# Nanobody design against a Spo0A C-terminal domain-containing protein

The target was the sporulation initiation factor Spo0A C-terminal domain-containing protein from Erysipelotrichaceae, possibly a single domain of it.

Target sequence: MKFDGKYDKVIQEIAEEEGITVQDVRIYMEEAIEKAYSANNPSFMKMFGYKKPTIEEFIEIVTMNLQKSRS

Starting nanobody, numbered sequentially along the chain: QVQLVESGGGLVQAGGSLRLSCAASGYTSSIFLMGWFRQAPGKEREGVAAMILAGGRTLYADSVKGRFTISRDKGKNTVYLQMDSLKPEDTATYYCAAVRWLGPPPDLYHWGQGTQVTVSS

Computed backbone of the complex, before any changes:
């Protein structure tokens, strides 16, 4: 599984700050990603190669864009 | 709605330092990442530094590692970019950015209006 476990600490800390469970954070993030994907937003689609990303793929791609010297 | 306000830009001599600030307000509870992008005239916007707010993990572009430091106010959605050993090639408009883990579909990224940094030789 791609990026399995890599962002578990990030998700756990979001859950603690929000006062909800890790599973709830994952559900809410999946819902937000689904809404963005279903809206067929061109920038979102280009960013993720016209595929619906997993939660881990979303976090990785957003953070990887900040590590590159090109957009 | 999230509002991002940058401050701290200006004119500085090469080798000098500046500190940028970005304060987030509005619906800030779902922000998981804040960071800095920059854009020089005629170039595409590029990432500079970011922080994953939960846990404080930091990310830097290779061109600024060792010279720039991102930090945040404890318990707040305010981040800072300390820029040391500035070079003329760091000249750009610097934009604060925030990424939400929950929000309206077209607006997973939020941008400030930008602050100008000019480094003279």
């Amino acid at each position: 599984m791609k990026f399995d476990g890599k962002y578990d600490k990030v998700i756990q800390e979001i859950a603690e700050e929000e006062g909800i469970t890790v599973q709830d954070v994952r559900i809410y993030m999946e819902e937000a990603i689904e809404k963005a994907y279903s809206a067929n937003n061109p920038s979102f689609m280009k960013m993720f190669g016209y595929k619906k990303p997993t939660i881990e793929e979303f976090i990785e791609i957003v953070t990887m864009n900040l590590q590159k010297s090109r957009s | 709605q999230v509002q991002l306000v940058e401050s701290g830009g200006g004119l500085v001599q090469a080798g000098g330092s500046l500190r940028l600030s970005c304060a987030a307000s509005g619906y800030t509870s779902s922000i998981f990442l804040m960071g800095w992008f920059r854009q020089a005239p005629g170039k595409e916007r590029e990432g500079v530094a970011a922080m994953i707010l939960a846990g404080g993990r930091t990310l830097y572009a290779d061109s600024v590692k060792g010279r720039f430091t991102i930090s945040r106010d404890k318990g707040k959605n305010t981040v800072y970019l300390q820029m040391d050993s500035l070079k003329p090639e760091d000249t750009a408009t610097y934009y604060c950015a925030a990424v939400r883990w929950l929000g309206p579909p077209p607006d997973l990224y939020h941008w400030g209006q930008g602050t100008q940094v000019t480094v003279s030789s």

All structures and changes in binding described here were predicted by computation, and none was measured.

## The middle of CDR3

The first design introduced P104I into the binder's CDR3. The starting nanobody could not be placed reliably on the target, so the proline had no assignable contacts. In our computational screen, P104I was predicted to strengthen binding, and it became part of the parent sequence, the best design so far, on which each subsequent change was made. The isoleucine packed against target A32, I33, A36 and F58. Its branched hydrocarbon side chain probably reached into this nonpolar patch better than the compact proline ring could.

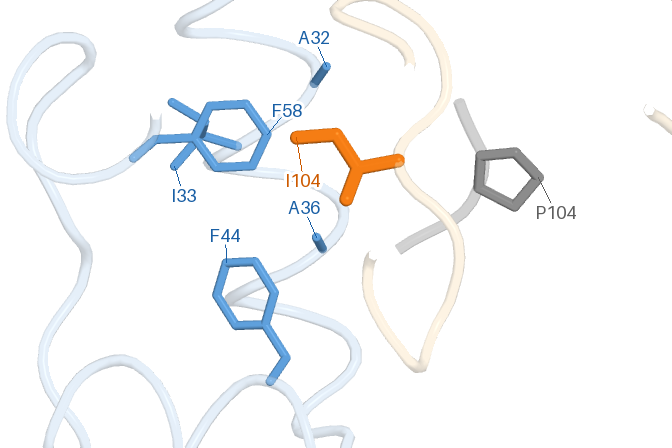
P104I beside target A32, I33, A36, F44 and F58, with the old binder laid onto the new pose, the old side chain in gray, the new one in orange and target residues in blue. Here and below, any dashes link polar atoms that lie close in one sampled model; the text follows the consensus of the predictions, so the two can differ.

The next change, G103A, replaced the neighboring glycine, which only grazed target A32. Predicted affinity rose, and the alanine was carried forward. It too merely brushed A32, so the contacts did not explain the gain. Alanine allows fewer backbone conformations than glycine and may have steadied the loop.

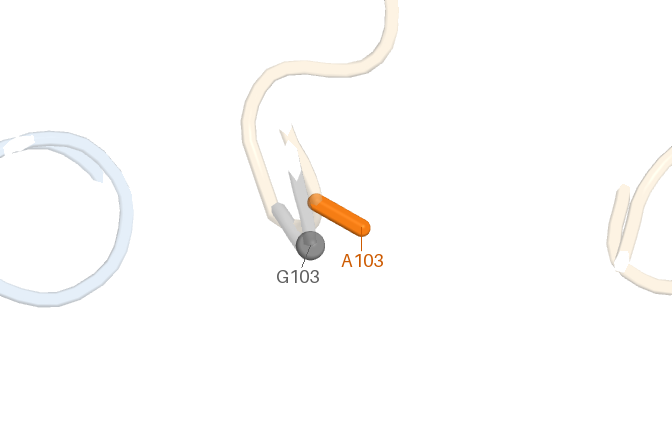
G103A, with no target residue close enough to be drawn.

P105F replaced a binder proline that lay in slight contact with target F44. Grafting it onto the parent sequence was predicted to loosen the grip on the target greatly, and the proline stayed. The phenylalanine packed on target A36, A39 and N41, and binder L33 and I52 reached target T63. However, binder V99 lost target F58 and V62, and binder P106 lost target N41. The proline may have maintained a loop shape that mattered more than the added contacts.

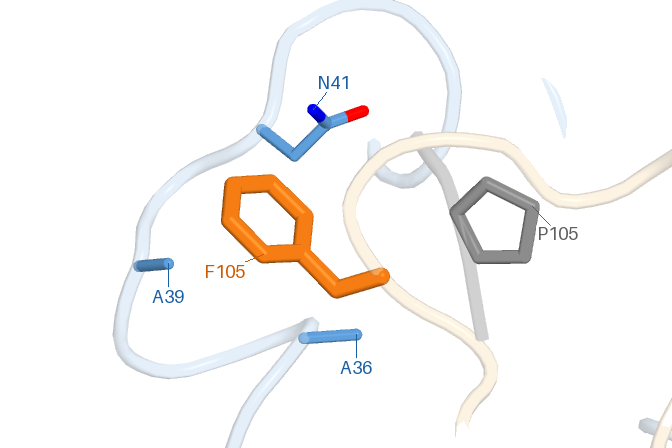
P105F with target A36, A39 and N41.

## CDR2 and the C-terminal side of CDR3

In CDR2, I52V shortened a side chain that rested on target V10. The modelled interface was plausibly about as stable as before, and the parent sequence was left unchanged. Valine still packed on V10. Binder L33 gained packing on target T63, and binder V48 and G55 formed backbone hydrogen bonds to target L66 and E13, respectively. Meanwhile, binder A54 lost target I14, and binder R72 lost its salt bridge to target E17. These shifts may have offset one another, or simply mattered little.

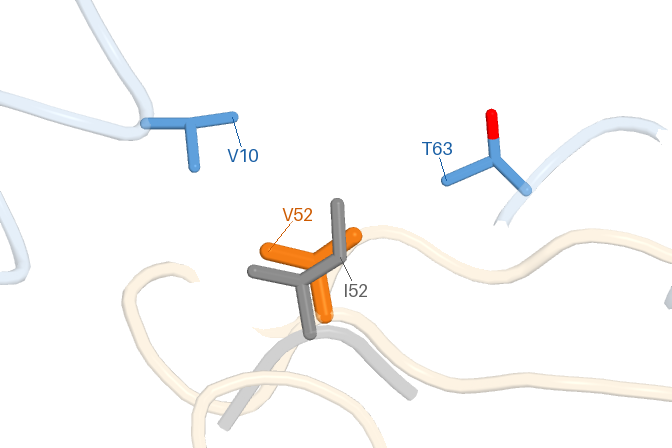
I52V with target V10 and T63.

Y109W altered a CDR3 tyrosine that packed on target V62 and hydrogen-bonded to both the V62 backbone and target N65. The screen predicted weaker binding, and the change was dropped. Tryptophan kept the packing but made neither hydrogen bond. Binder F32, F37 and L108 also lost contact with target F58, N65 and F44, respectively. The larger ring, lacking tyrosine's hydroxyl, apparently could not meet the same polar partners on this helix.

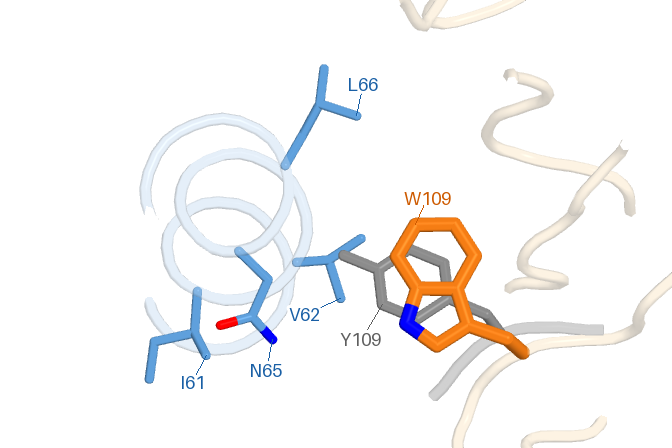
Y109W with target I61, V62, N65 and L66.

The adjacent binder residue, L108, sat among target F44, M47, F48, F58 and V62, and the next design changed it to phenylalanine. Predicted affinity fell sharply with L108F, so leucine was retained. The model gave no dependable binding pose from which to read new contacts. Although both residues are hydrophobic, a rigid aromatic ring may have been too large for a pocket that leucine already filled.

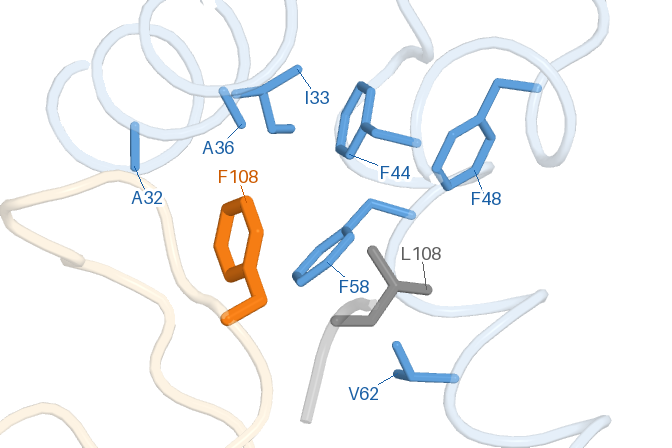
L108F laid onto the parent's pose, with target A32, I33, A36, F44, F48, F58 and V62.

## CDR3 against the target helices

W101R replaced a CDR3 tryptophan that spanned target I14, E18, I20, V25, Y28 and M29. Adding this change to the parent sequence was predicted to weaken its hold severely, and it was discarded. The variant could not be positioned with confidence. Arginine might in principle have paired with E18, but the site was mostly nonpolar, and a flexible, charged side chain was probably a poor substitute for the broad indole ring.

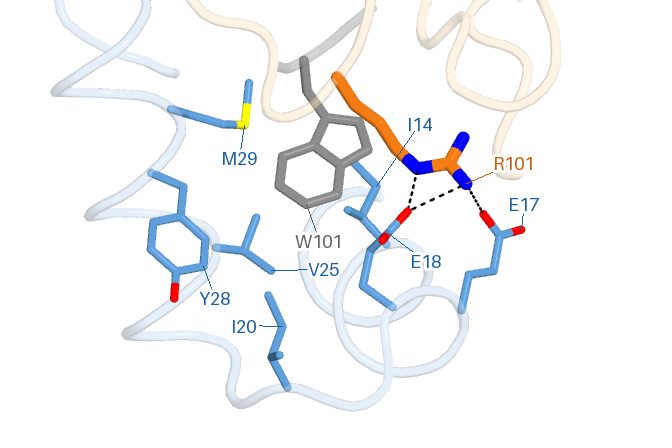
W101R with target I14, E17, E18, I20, V25, Y28 and M29.

The following design made the change L102F, at a binder leucine that packed on target Y28. The computed interface was plausibly far less stable, and the parent sequence stood. Phenylalanine did not stack on Y28 and only skimmed target A32. The contact of binder A54 with target I14 and the salt bridge from binder R72 to target E17 disappeared, but both had also been lost with I52V at no evident cost. The contacts thus left the size of the effect unexplained, although the bulky ring may have disturbed the loop.

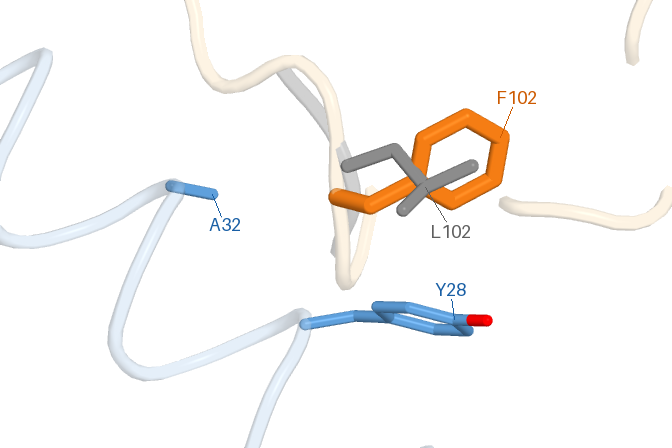
L102F with target Y28 and A32.

Y109T placed a small hydroxyl-bearing residue where the binder's tyrosine engaged target V62 and N65. In the screen, it was predicted to weaken binding greatly and was not kept. No reliable pose emerged. Threonine was presumably too short to deliver its hydroxyl to the same partners. Taken with Y109W, this suggested that the site favored a ring for packing together with a hydroxyl at its tip.

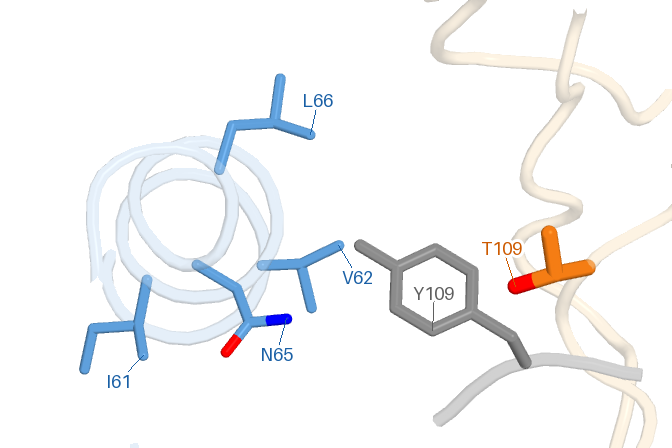
Y109T with target I61, V62, N65 and L66.

## CDR2 and CDR1 along the N-terminal helix of the target

L53E introduced a negative charge at a CDR2 position that made only marginal contact with target E17. Predicted affinity dropped steeply, and leucine remained. The glutamate was likewise at the fringe of E17. Binder F32 lost target F58, binder L59 lost target Q67, and the salt bridge from binder R72 to E17 broke. Repulsion was a plausible cause, since this stretch of the target carried the acidic residues E13, E17 and E18.

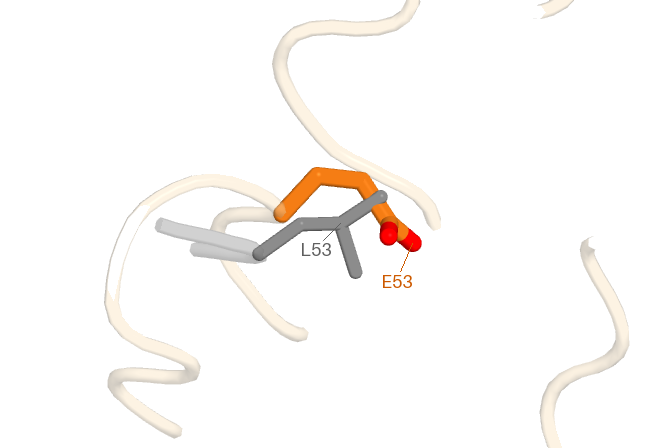
L53E, with no target residue near enough to be shown.

In CDR1, F32T replaced a phenylalanine that packed on target I14, F58 and I59. Grafted onto the parent sequence, it was expected to loosen the grip drastically, so it was set aside. The resulting complex was too uncertain for contacts to be assigned. The phenylalanine had bridged nonpolar residues from two target helices, a gap that a small, polar threonine was unlikely to fill.

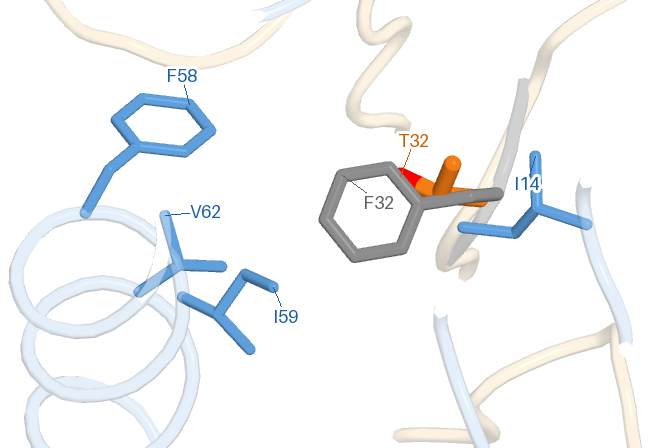
F32T with target I14, F58, I59 and V62.

## The rim near target Y28 and A32

A103V enlarged the CDR3 alanine that lightly touched target A32. The predicted interface was plausibly as stable as that of the parent sequence, which kept its alanine. Valine made the same glancing contact. This was consistent with a position where replacing glycine helped the backbone, while further bulk found nothing to pack against.

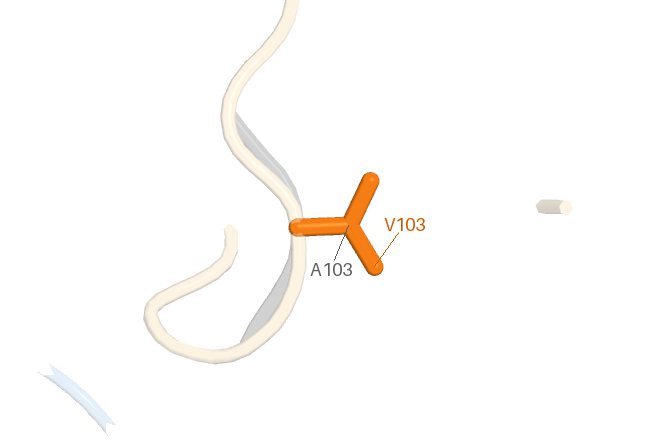
A103V, with no target residue within drawing range.

L102E exchanged the binder leucine resting on target Y28 for a charged residue. The screen predicted essentially unchanged binding, and the change was not adopted. Glutamate only brushed target Y28 and A32, and binder W101 lost target V25. Close packing on Y28 therefore appeared dispensable. Position 102 was probably exposed enough to accommodate a flexible, charged side chain, which pointed to ring size or shape as the difficulty with L102F.

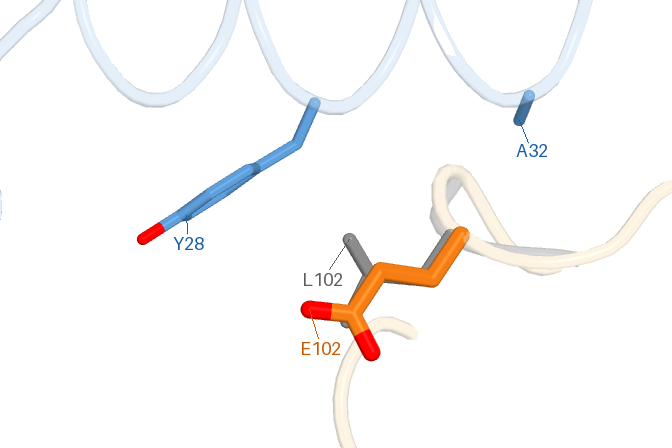
L102E with target Y28 and A32.

## Between target V10 and T63

I52Y put an aromatic residue in place of the CDR2 isoleucine that contacted target V10. Predicted affinity rose substantially, and this design became the parent sequence. Tyrosine kept V10 and also reached target T63, both packing on it and forming a hydrogen bond. Binder F32 gained target V10, binder L33 gained target V62, and binder V48 made a backbone hydrogen bond with target L66. The contact between binder L59 and T63 was lost, as was the salt bridge from binder R72 to target E17. Tyrosine seemed to span two helices as neither isoleucine nor valine had, offering a ring to the nonpolar surface and a polar group to the threonine.

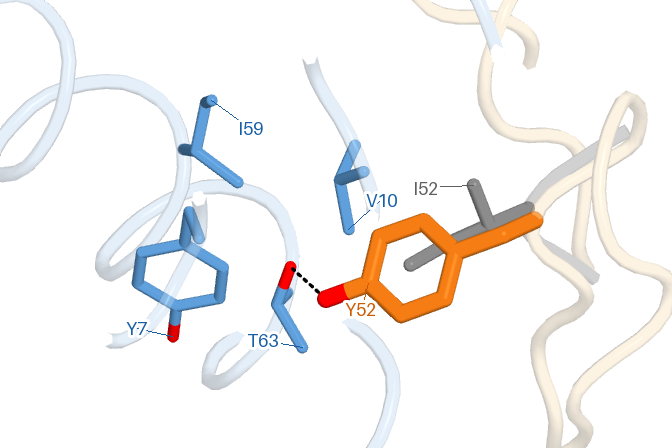
I52Y with target Y7, V10, I59 and T63.

## The nonpolar patches under CDR3

In the new parent sequence, binder W101 packed on target I14, E18, V25, Y28 and M29, and W101S replaced it with a small polar residue. This change was predicted to loosen the binder's hold greatly and was not retained. Serine kept only M29. Backbone hydrogen bonds appeared from binder S30 to target E18 and from binder A61 to target Q67, but evidently did not compensate. As with arginine, the likely cost was the loss of a wide nonpolar surface.

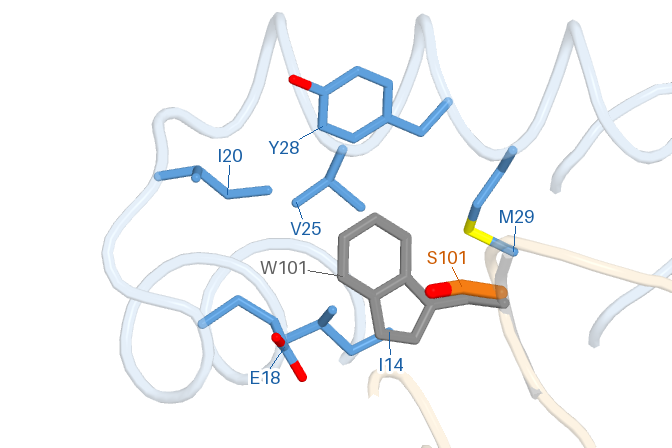
W101S with target I14, E18, I20, V25, Y28 and M29.

L108Y changed the binder leucine enclosed by target F44, M47, F48, F58 and V62. The modelled interface was plausibly much less stable, and leucine was kept. Tyrosine lay outside the pocket, just grazing V62. Binder A97 gained target L66, but binder F37 and P106 lost target N65 and N41, respectively, and binder Y109 lost its hydrogen bond to N65. Together with L108F, this suggested that the pocket could not accommodate these aromatic rings.

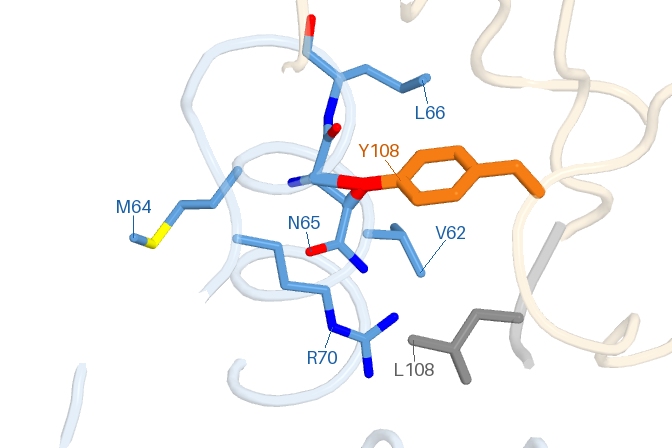
L108Y, with the old binder laid onto the new pose, beside target V62, M64, N65, L66 and R70.

## The interface as a whole

The best design combined P104I, G103A and I52Y. It had a confidently modelled interface and was predicted to bind far better than the starting nanobody.

Final sequence: QVQLVESGGGLVQAGGSLRLSCAASGYTSSIFLMGWFRQAPGKEREGVAAMYLAGGRTLYADSVKGRFTISRDKGKNTVYLQMDSLKPEDTATYYCAAVRWLAIPPDLYHWGQGTQVTVSS

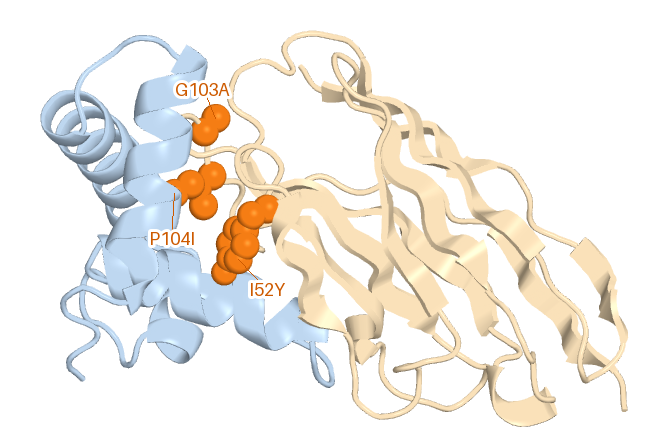
The whole final complex, with the target in pale blue, the binder in pale orange and the side chains that differ from the start as orange spheres.

The predictions favored a binder that covered the target's nonpolar helical surfaces with closely matched side chains. They favored tryptophan at binder position 101 against target I14, V25, Y28 and M29, isoleucine at 104 against target A32, I33, A36 and F58, leucine at 108 in the pocket around target F44 and F48, and phenylalanine at 32 against target V10, I14, F58 and I59. Tyrosine was preferred where packing and hydrogen bonding could be combined, at binder 52 for target V10 and T63 and at binder 109 for target V62 and N65. The framework added modelled backbone hydrogen bonds to target L66 and K68 and a salt bridge from binder E44 to target R70, although no change tested these directly.

Within the binder's CDR3, the predictions favored proline at 105 and alanine or valine at 103, and tolerated leucine or glutamate at 102. They argued against phenylalanine at 102 or 105, phenylalanine or tyrosine at 108, small or charged replacements for W101, threonine at 32, either tested substitute for Y109, and a negative charge at 53 beside the target's acidic helix.